Mutating a minibinder against a Curvibacter response regulator

The target is a response regulator from Curvibacter, possibly a single domain of it: MKQRTLLIDDEPNIISALKRVLVPVFSEQVDFYFTSDLAVALTWIREIEFDVVVSDYLMPDMSGLEFIQVARTLQPEVVAMMLSASTEFEVMRTAVNELNVFKYLSKPWIAEELCRDLSAALEKSANERYQRELASIGLMQFRPTSAKPQS

The starting minibinder is: MSSSESSGELTPEERARREAETALLEALIKLFRHLKKKGAPKEKIKGVFALIAGWSTIIDQMPTPEEILAFAKETREEAKQ

A model of the two together, with the target as the first chain:
């Protein structure tokens, strides 16, 4: 019944800070999976269904944009968020417009905003899952909603 | 699989399989980084990215951990060039 959220960031101090902010707020609703290791993250995505993935943008082996592309190949319905120190508007535009990232968040974050944005991502995932379940039993035509235009 | 692994134990065969799968993924990620740092042709970099994106499908088609490890070894050798 709990939703599952993956968070990846190559800096252990960031992972620790995210745990400190998010776990107390969401522990009754969310099972969290934190890692600084890309292979661990992708292995989890292969074996565990996630509702939300939160990725850092600048990672040494693979950018957060590339990581989200691979994650979506494994789990097409996952709601993606990006957490980045980058202030370049073009990076944010690419994430939202080309990769349908639901939210692009800045580091350093404001705790209330991070929690609000994660709540919104979890709600989006739950609503989309409900719509897919209705469609699968023939009660309504599923139509995905997205911040990114569909063809 | 993650933290819930403590509540269910893998057989030695299952553990060997998962270790092989992870080794291949790690090798592919290292090759991808290596090719980008080296300035390899974009087509080659895209090809390795496609292998990472399709990694789950690829290992599902490999019946033994030994085949997966052989591919991982080849991938690591490519990362040395």
């Amino acid at each position: 019944m709990k939703q599952r959220t993956l968070l990846i960031d190559d800096e252990p101090n960031i992972i620790s800070a995210l745990k400190r902010v998010l776990v107390p707020v969401f522990s009754e609703q969310v099972d969290f999976y934190f890692t600084s290791d890309l292979a661990v993250a992708l292995t989890w995505i292969r074996e565990i269904e996630f509702d939300v993935v939160v990725s850092d943008y600048l990672m040494p082996d693979m950018s957060g944009l590339e990581f989200i592309q691979v994650a979506r190949t494994l789990q097409p319905e996952v709601v993606a968020m990006m957490l980045s120190a980058s202030t370049e508007f073009e990076v944010m535009r690419t994430a939202v417009n080309e990769l349908n990232v639901f939210k692009y968040l800045s580091k350093p974050w404001i705790a209330e905003e991070l929690c609000r944005d994660l709540s919104a991502a979890l709600e989006k995932s739950a609503n989309e899952r409900y719509q897919r379940e209705l469609a699968s039993i023939g009660l309504m035509q599923f139509r995905p909603t997205s911040a990114k235009p569909q063809s | 699989m993650s933290s819930s692994e403590s509540s269910g134990e893998l057989t030695p065969e299952e553990r060997a399989r998962r270790e092989a799968e992870t080794a291949l993924l790690e090798a592919l990620i290292k090759l991808f980084r290596h090719l980008k740092k080296k300035g390899a042709p974009k087509e080659k970099i895209k090809g390795v990215f496609a292998l990472i994106a399709g990694w789950s499908t690829i290992i599902d088609q490999m019946p033994t951990p030994e085949e997966i490890l052989a591919f991982a070894k080849e991938t690591r050798e490519e990362a040395k060039q």

All structures and binding effects described here are inferred by computation, not observed by experiment.

1. Problem: What do R18→L and K36→T, both in the binder's first helix, do to the starting baseline? Solution: The pair is predicted to be severely damaging. R18 forms a salt bridge with target E47, and K36 with target E66. Neither uncharged replacement can do so, which may explain why the variant finds no reliable placement on the target.

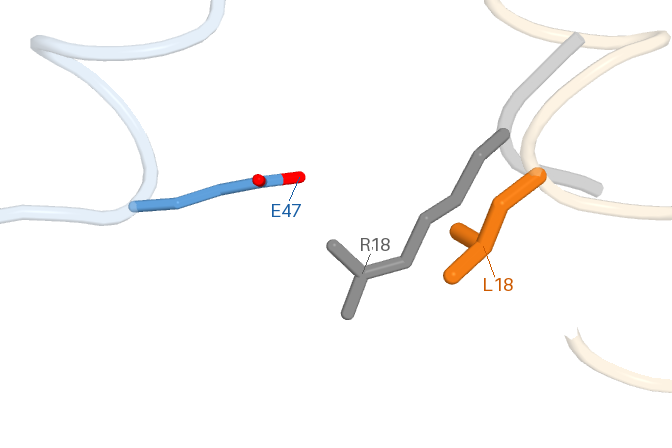
R18→L beside target E47, with the variant laid onto the earlier pose; close-ups show old side chains in gray, new ones in orange and target residues in blue. Each close-up shows one of several predicted models, with close polar atoms joined by dashes; the text follows the consensus of the predictions, so the two can differ.

2. Problem: How does the binder fare with M1→V in its N-terminal loop and L25→T in helix 1? Solution: It is predicted to bind more weakly. Position 1 makes no lasting contact either way. T25 keeps leucine's packing against target A39 and L42 and adds a hydrogen bond to target R46. However, binder E21 and S56 lose their polar links to R46, and F49 leaves target M62. New packing by binder I29 and A53 apparently does not compensate.

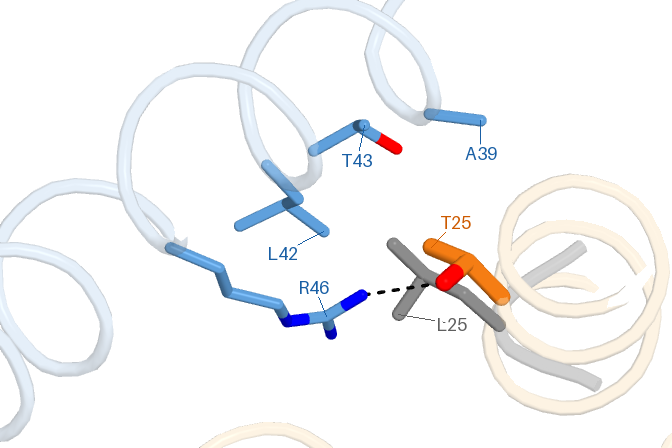
L25→T with target A39, L42, T43 and R46.

3. Problem: What follows from F49→M and A53→L in helix 2? Solution: The calculation strongly disfavors them. F49 lies against target M62, E66, Q69 and V70, while A53 just grazes target V70 and T73. The variant has no dependable binding mode. Losing the broad ring, crowding the space at 53, or both could be responsible.

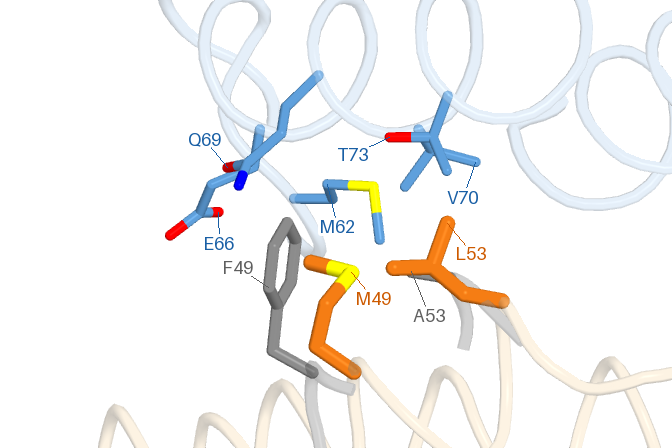
F49→M and A53→L with target M62, E66, Q69, V70 and T73.

4. Problem: What happens with E21→Q and L25→Q in helix 1? Solution: This step is expected to hurt badly, leaving the complex unresolved. Neutralizing E21 relieves a like-charge approach to target E47 but forfeits its salt bridge with target R46. Meanwhile, a polar amide replaces the leucine covering target A39 and L42, probably a poor match for those nonpolar side chains.

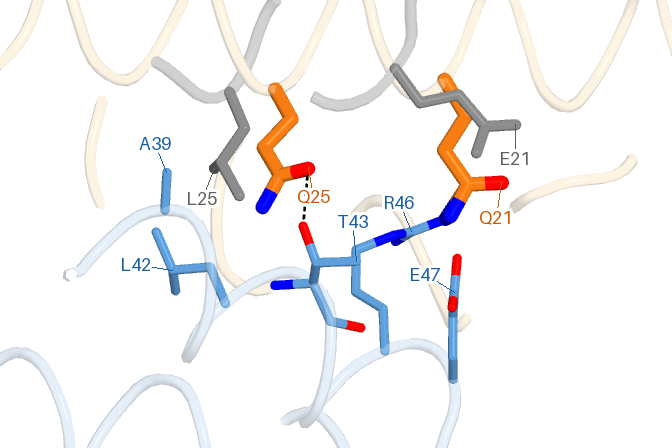
L25→Q and E21→Q with target A39, L42, T43, R46 and E47.

5. Problem: How do I29→V in helix 1 and I59→R in helix 2 compare with the baseline? Solution: Predicted binding is much weaker, with no trustworthy pose. I29 rests on target L38, A39 and D61, and valine has less reach. I59 rests on target R46, where another arginine could bring repulsion. The two effects cannot be separated.

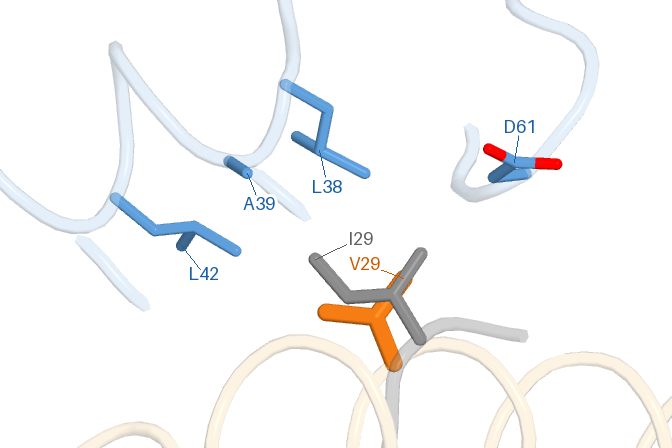
I29→V with target L38, A39, L42 and D61.

6. Problem: What is the effect of L25→F and F49→W, one in each of these helices? Solution: They are strongly disfavored by the calculation, which settles on no convincing complex. L25 already contacts target A39 and L42, and F49 spans the patch around target M62 and V70. Both replacements are hydrophobic, but the larger rings may not fit one or both sites.

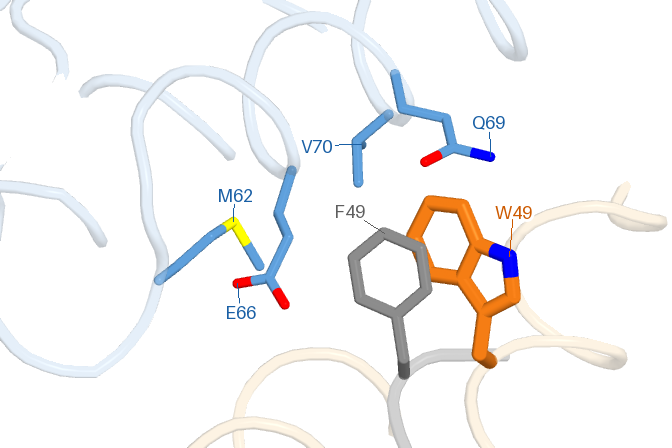
F49→W with target M62, E66, Q69 and V70.

7. Problem: What about L25→M with F32→L, both in helix 1? Solution: These mutations are predicted to be highly damaging, and the binder's placement becomes uncertain. Flexible methionine replaces the branched leucine on target A39 and L42, while leucine replaces the ring on target M62 and E66. Shape, beyond hydrophobicity, seems to matter at one site at least.

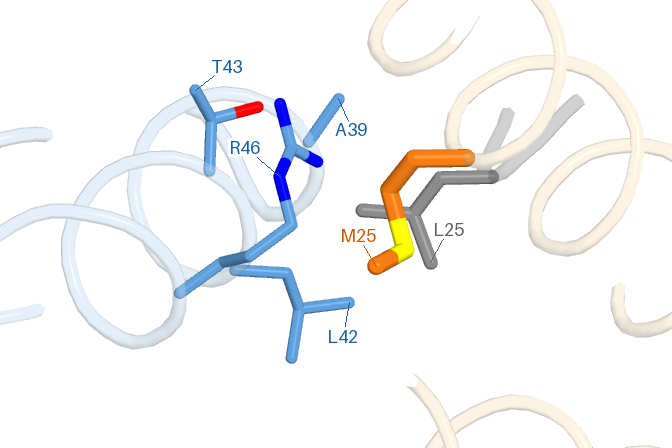
L25→M with target A39, L42, T43 and R46.

8. Problem: How does helix 1 respond to R18→K and R33→F? Solution: The pair is expected to hurt greatly, and no credible arrangement emerges. Lysine retains the charge R18 offers target E47. Phenylalanine, however, cannot reproduce R33, which both packs against target P60 and D61 and forms a salt bridge with D61. That makes R33→F the likelier cause, though it is not tested alone.

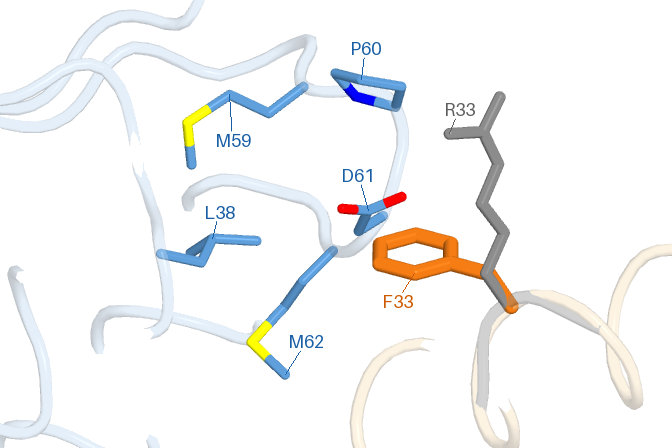
R33→F, laid onto the earlier pose, with target L38, M59, P60, D61 and M62.

9. Problem: What comes of M1→G in the loop and K36→R in helix 1? Solution: The variant is predicted to bind more tightly and becomes the baseline. Position 1 still has no stable contact. R36 preserves lysine's salt bridge with target E66, and a backbone hydrogen bond appears between binder A53 and target T73. Arginine's broader charged group may seat the binder better, but neither mutation can be credited alone.

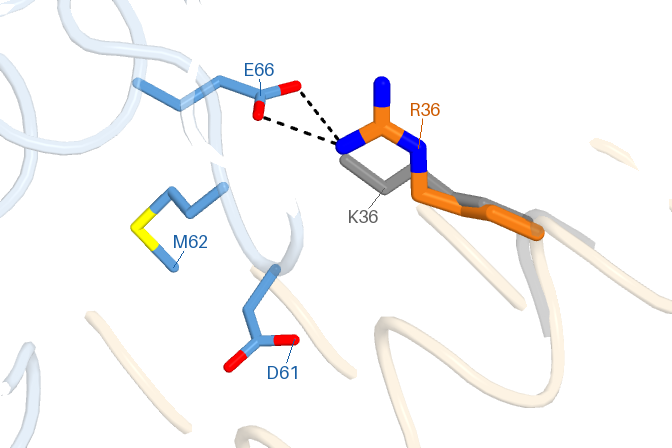
K36→R with target D61, M62 and E66.

10. Problem: What do T22→D and F32→Y, both in helix 1, do to this baseline? Solution: They are predicted to be very damaging, with no well-defined complex. T22 only brushes target T43, and aspartate introduces a charge there. Tyrosine adds a hydroxyl to the ring lying on target M62 and E66. These contacts alone do not explain so large a decline.

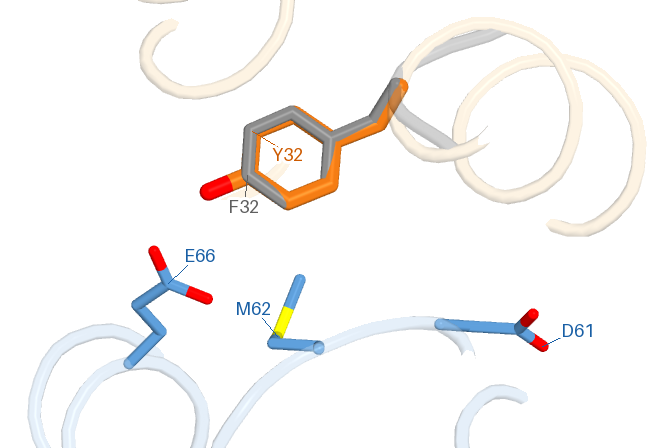
F32→Y, laid onto the earlier pose, with target D61, M62 and E66.

11. Problem: How does the design fare with E26→R in helix 1 and I59→V in helix 2? Solution: The step is predicted to be advantageous, and both mutations join the baseline. R26 keeps glutamate's packing on target A39 and gains a salt bridge with target D37. V59 only skims target R46, which isoleucine packed against. Matching the charge of D37 plausibly drives the gain, although the mutations arrive together.

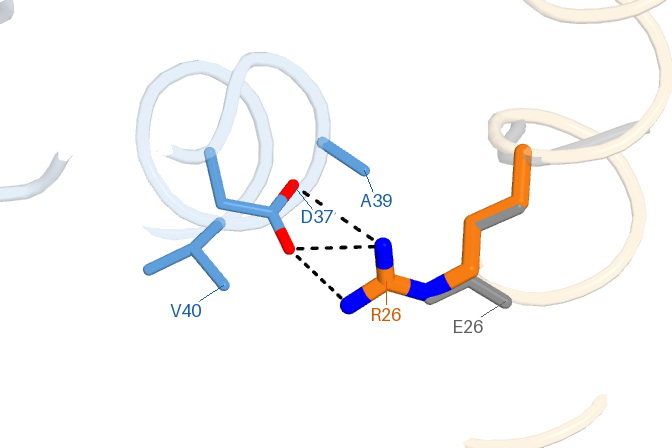
E26→R with target D37, A39 and V40.

12. Problem: What results from R33→D in helix 1 and A53→R in helix 2? Solution: The calculation heavily disfavors the pair, and the binder adopts a different pose. Position 33 loses target P60 and D61 and merely grazes target T43. Position 53 trades its backbone hydrogen bond to target T73 for a salt bridge with target E66 and a hydrogen bond to D61's backbone. Repulsion between D33 and D61, or arginine's bulk at 53, may force the move.

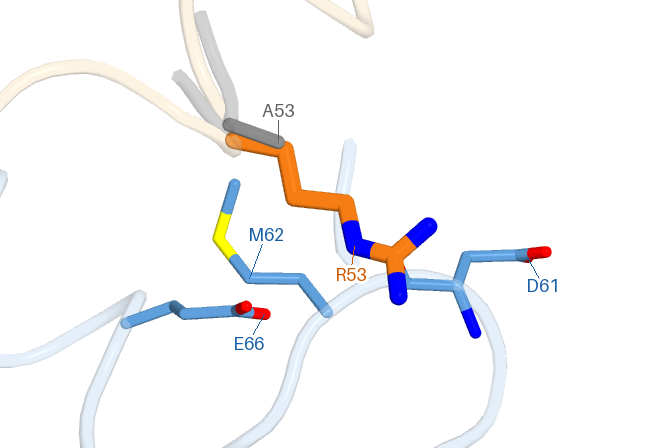
A53→R with target D61, M62 and E66, the old binder laid onto the new pose.

13. Problem: What is the effect of S3→A and S7→D in the N-terminal loop? Solution: They are predicted to be tolerated, without real gain, so the baseline stays. Neither serine holds onto the target. A3 now brushes target E47 and D7 brings a like charge near it, apparently with little consequence.

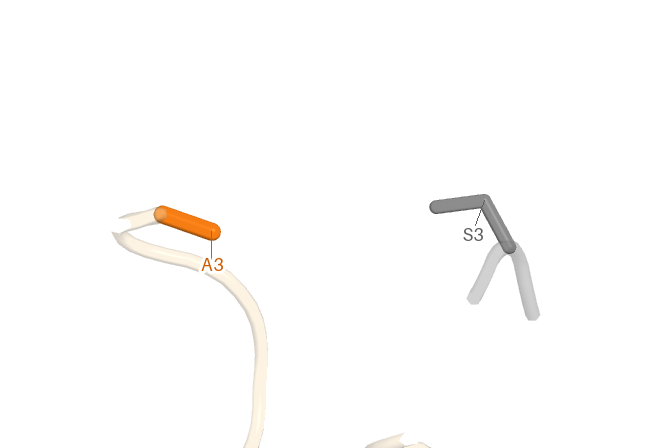
S3→A, the old binder laid onto the new pose, with no target residue close enough to draw.

14. Problem: What if S3→A is paired with Q61→S in helix 2? Solution: Predicted binding is essentially unchanged, and neither mutation is kept. Both binder positions lack persistent target contacts before and after, which fits the neutral result.

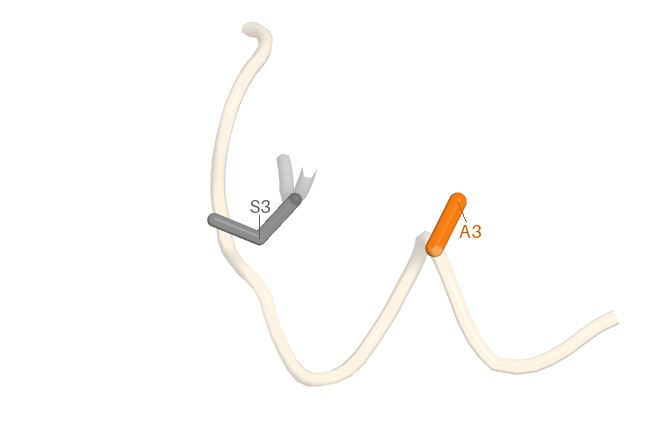
S3→A in this pairing, the old binder laid onto the new pose, with no target residue in range.

15. Problem: How do S4→L in the loop and V48→A in helix 2 perform? Solution: The calculation rates them about level with the baseline, which stands. Neither position engages the target steadily with either side chain. Binder E21 comes near the like-charged target E47, at no evident net cost.

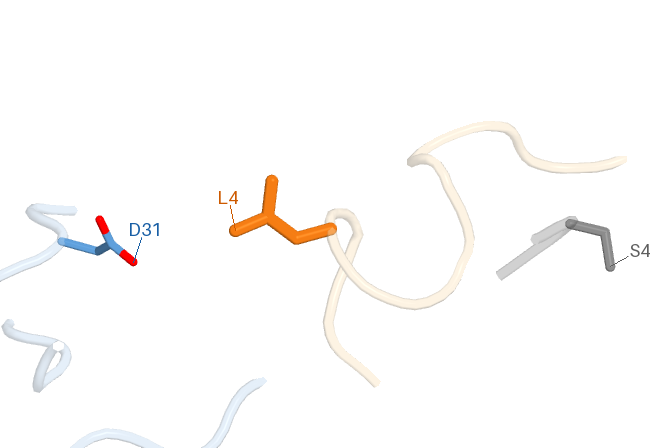
S4→L with target D31, the old binder laid onto the new pose.

16. Problem: What happens when F32→Y accompanies T22→S in helix 1? Solution: The pair is predicted to be tolerated but no better, and is not carried forward. S22 loses the faint contact with target T43. Y32 keeps the packing on target M62 and E66 and adds a hydrogen bond to E66. This points to T22→D as the trouble in step 10, though the baseline has changed since then.

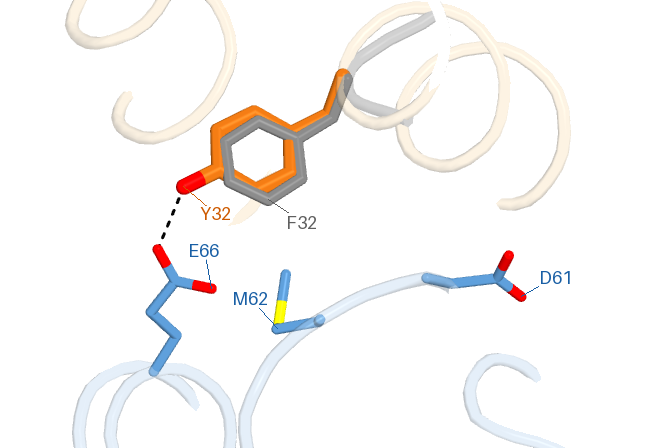
F32→Y with target D61, M62 and E66.

17. Problem: What follows from R33→M in helix 1 and A53→S in helix 2? Solution: Much weaker binding is predicted, with no secure placement. Methionine might mimic R33's packing on target P60 but cannot form its salt bridge with target D61. Serine keeps the backbone through which A53 bonds to target T73. As in steps 8 and 12, the lost positive charge is a reasonable suspect.

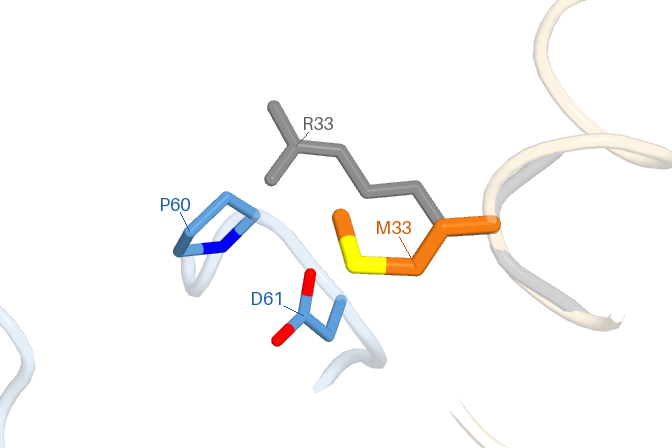
R33→M, laid onto the earlier pose, with target P60 and D61.

18. Problem: What do F49→V and V59→Q in helix 2 do? Solution: They are expected to hurt severely, leaving the binding mode in doubt. Valine is probably too small to cover target M62, E66, Q69 and V70 as F49 does. V59 hardly meets target R46, so the lost ring seems the likelier cause.

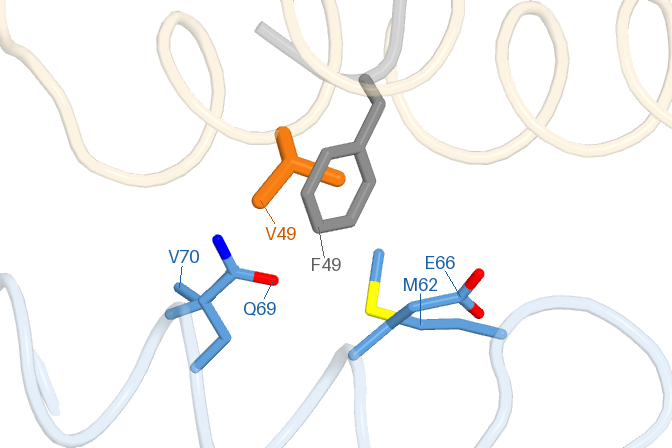
F49→V with target M62, E66, Q69 and V70.

The best design comes from step 11 and carries M1→G, E26→R, K36→R and I59→V. It is predicted to bind far more tightly than the start, with a confidently modelled interface.

Its sequence is: GSSSESSGELTPEERARREAETALLRALIKLFRHLRKKGAPKEKIKGVFALIAGWSTIVDQMPTPEEILAFAKETREEAKQ

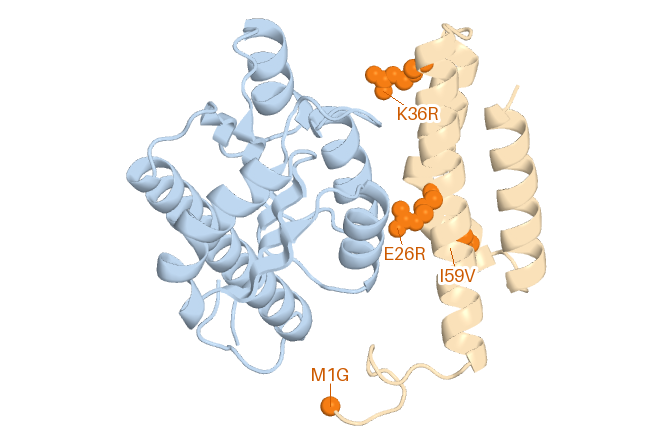
The final complex, with the target in pale blue, the binder in pale orange and side chains that differ from the start as orange spheres.

For this target, the predictions favor a fitted hydrophobic center bordered by complementary charges. Binder L25 and I29 cover the patch formed by target L38, A39 and L42, while binder F32, F49 and I52 cover the region of target M62 and V70. Leucine at 25 and phenylalanine at 49 fare best among the residues tried, and 32 also accepts tyrosine.

Around that center, the predictions favor binder arginines at 18, 26, 33 and 36, facing target E47, D37, D61 and E66 respectively. Target R46 is met by acidic binder residues E21 and D60, a hydrogen bond from S56 and packing from W55. Alanine at binder 53 allows a backbone hydrogen bond to target T73.

The calculations argue against removing these salt bridges, reshaping positions 25, 29 or 49, enlarging 53 or placing aspartate at 22, although each warning rests on paired mutations. Changes at binder 3, 4, 7, 48 and 61 offer little, and an added hydrogen bond does not by itself promise tighter predicted binding.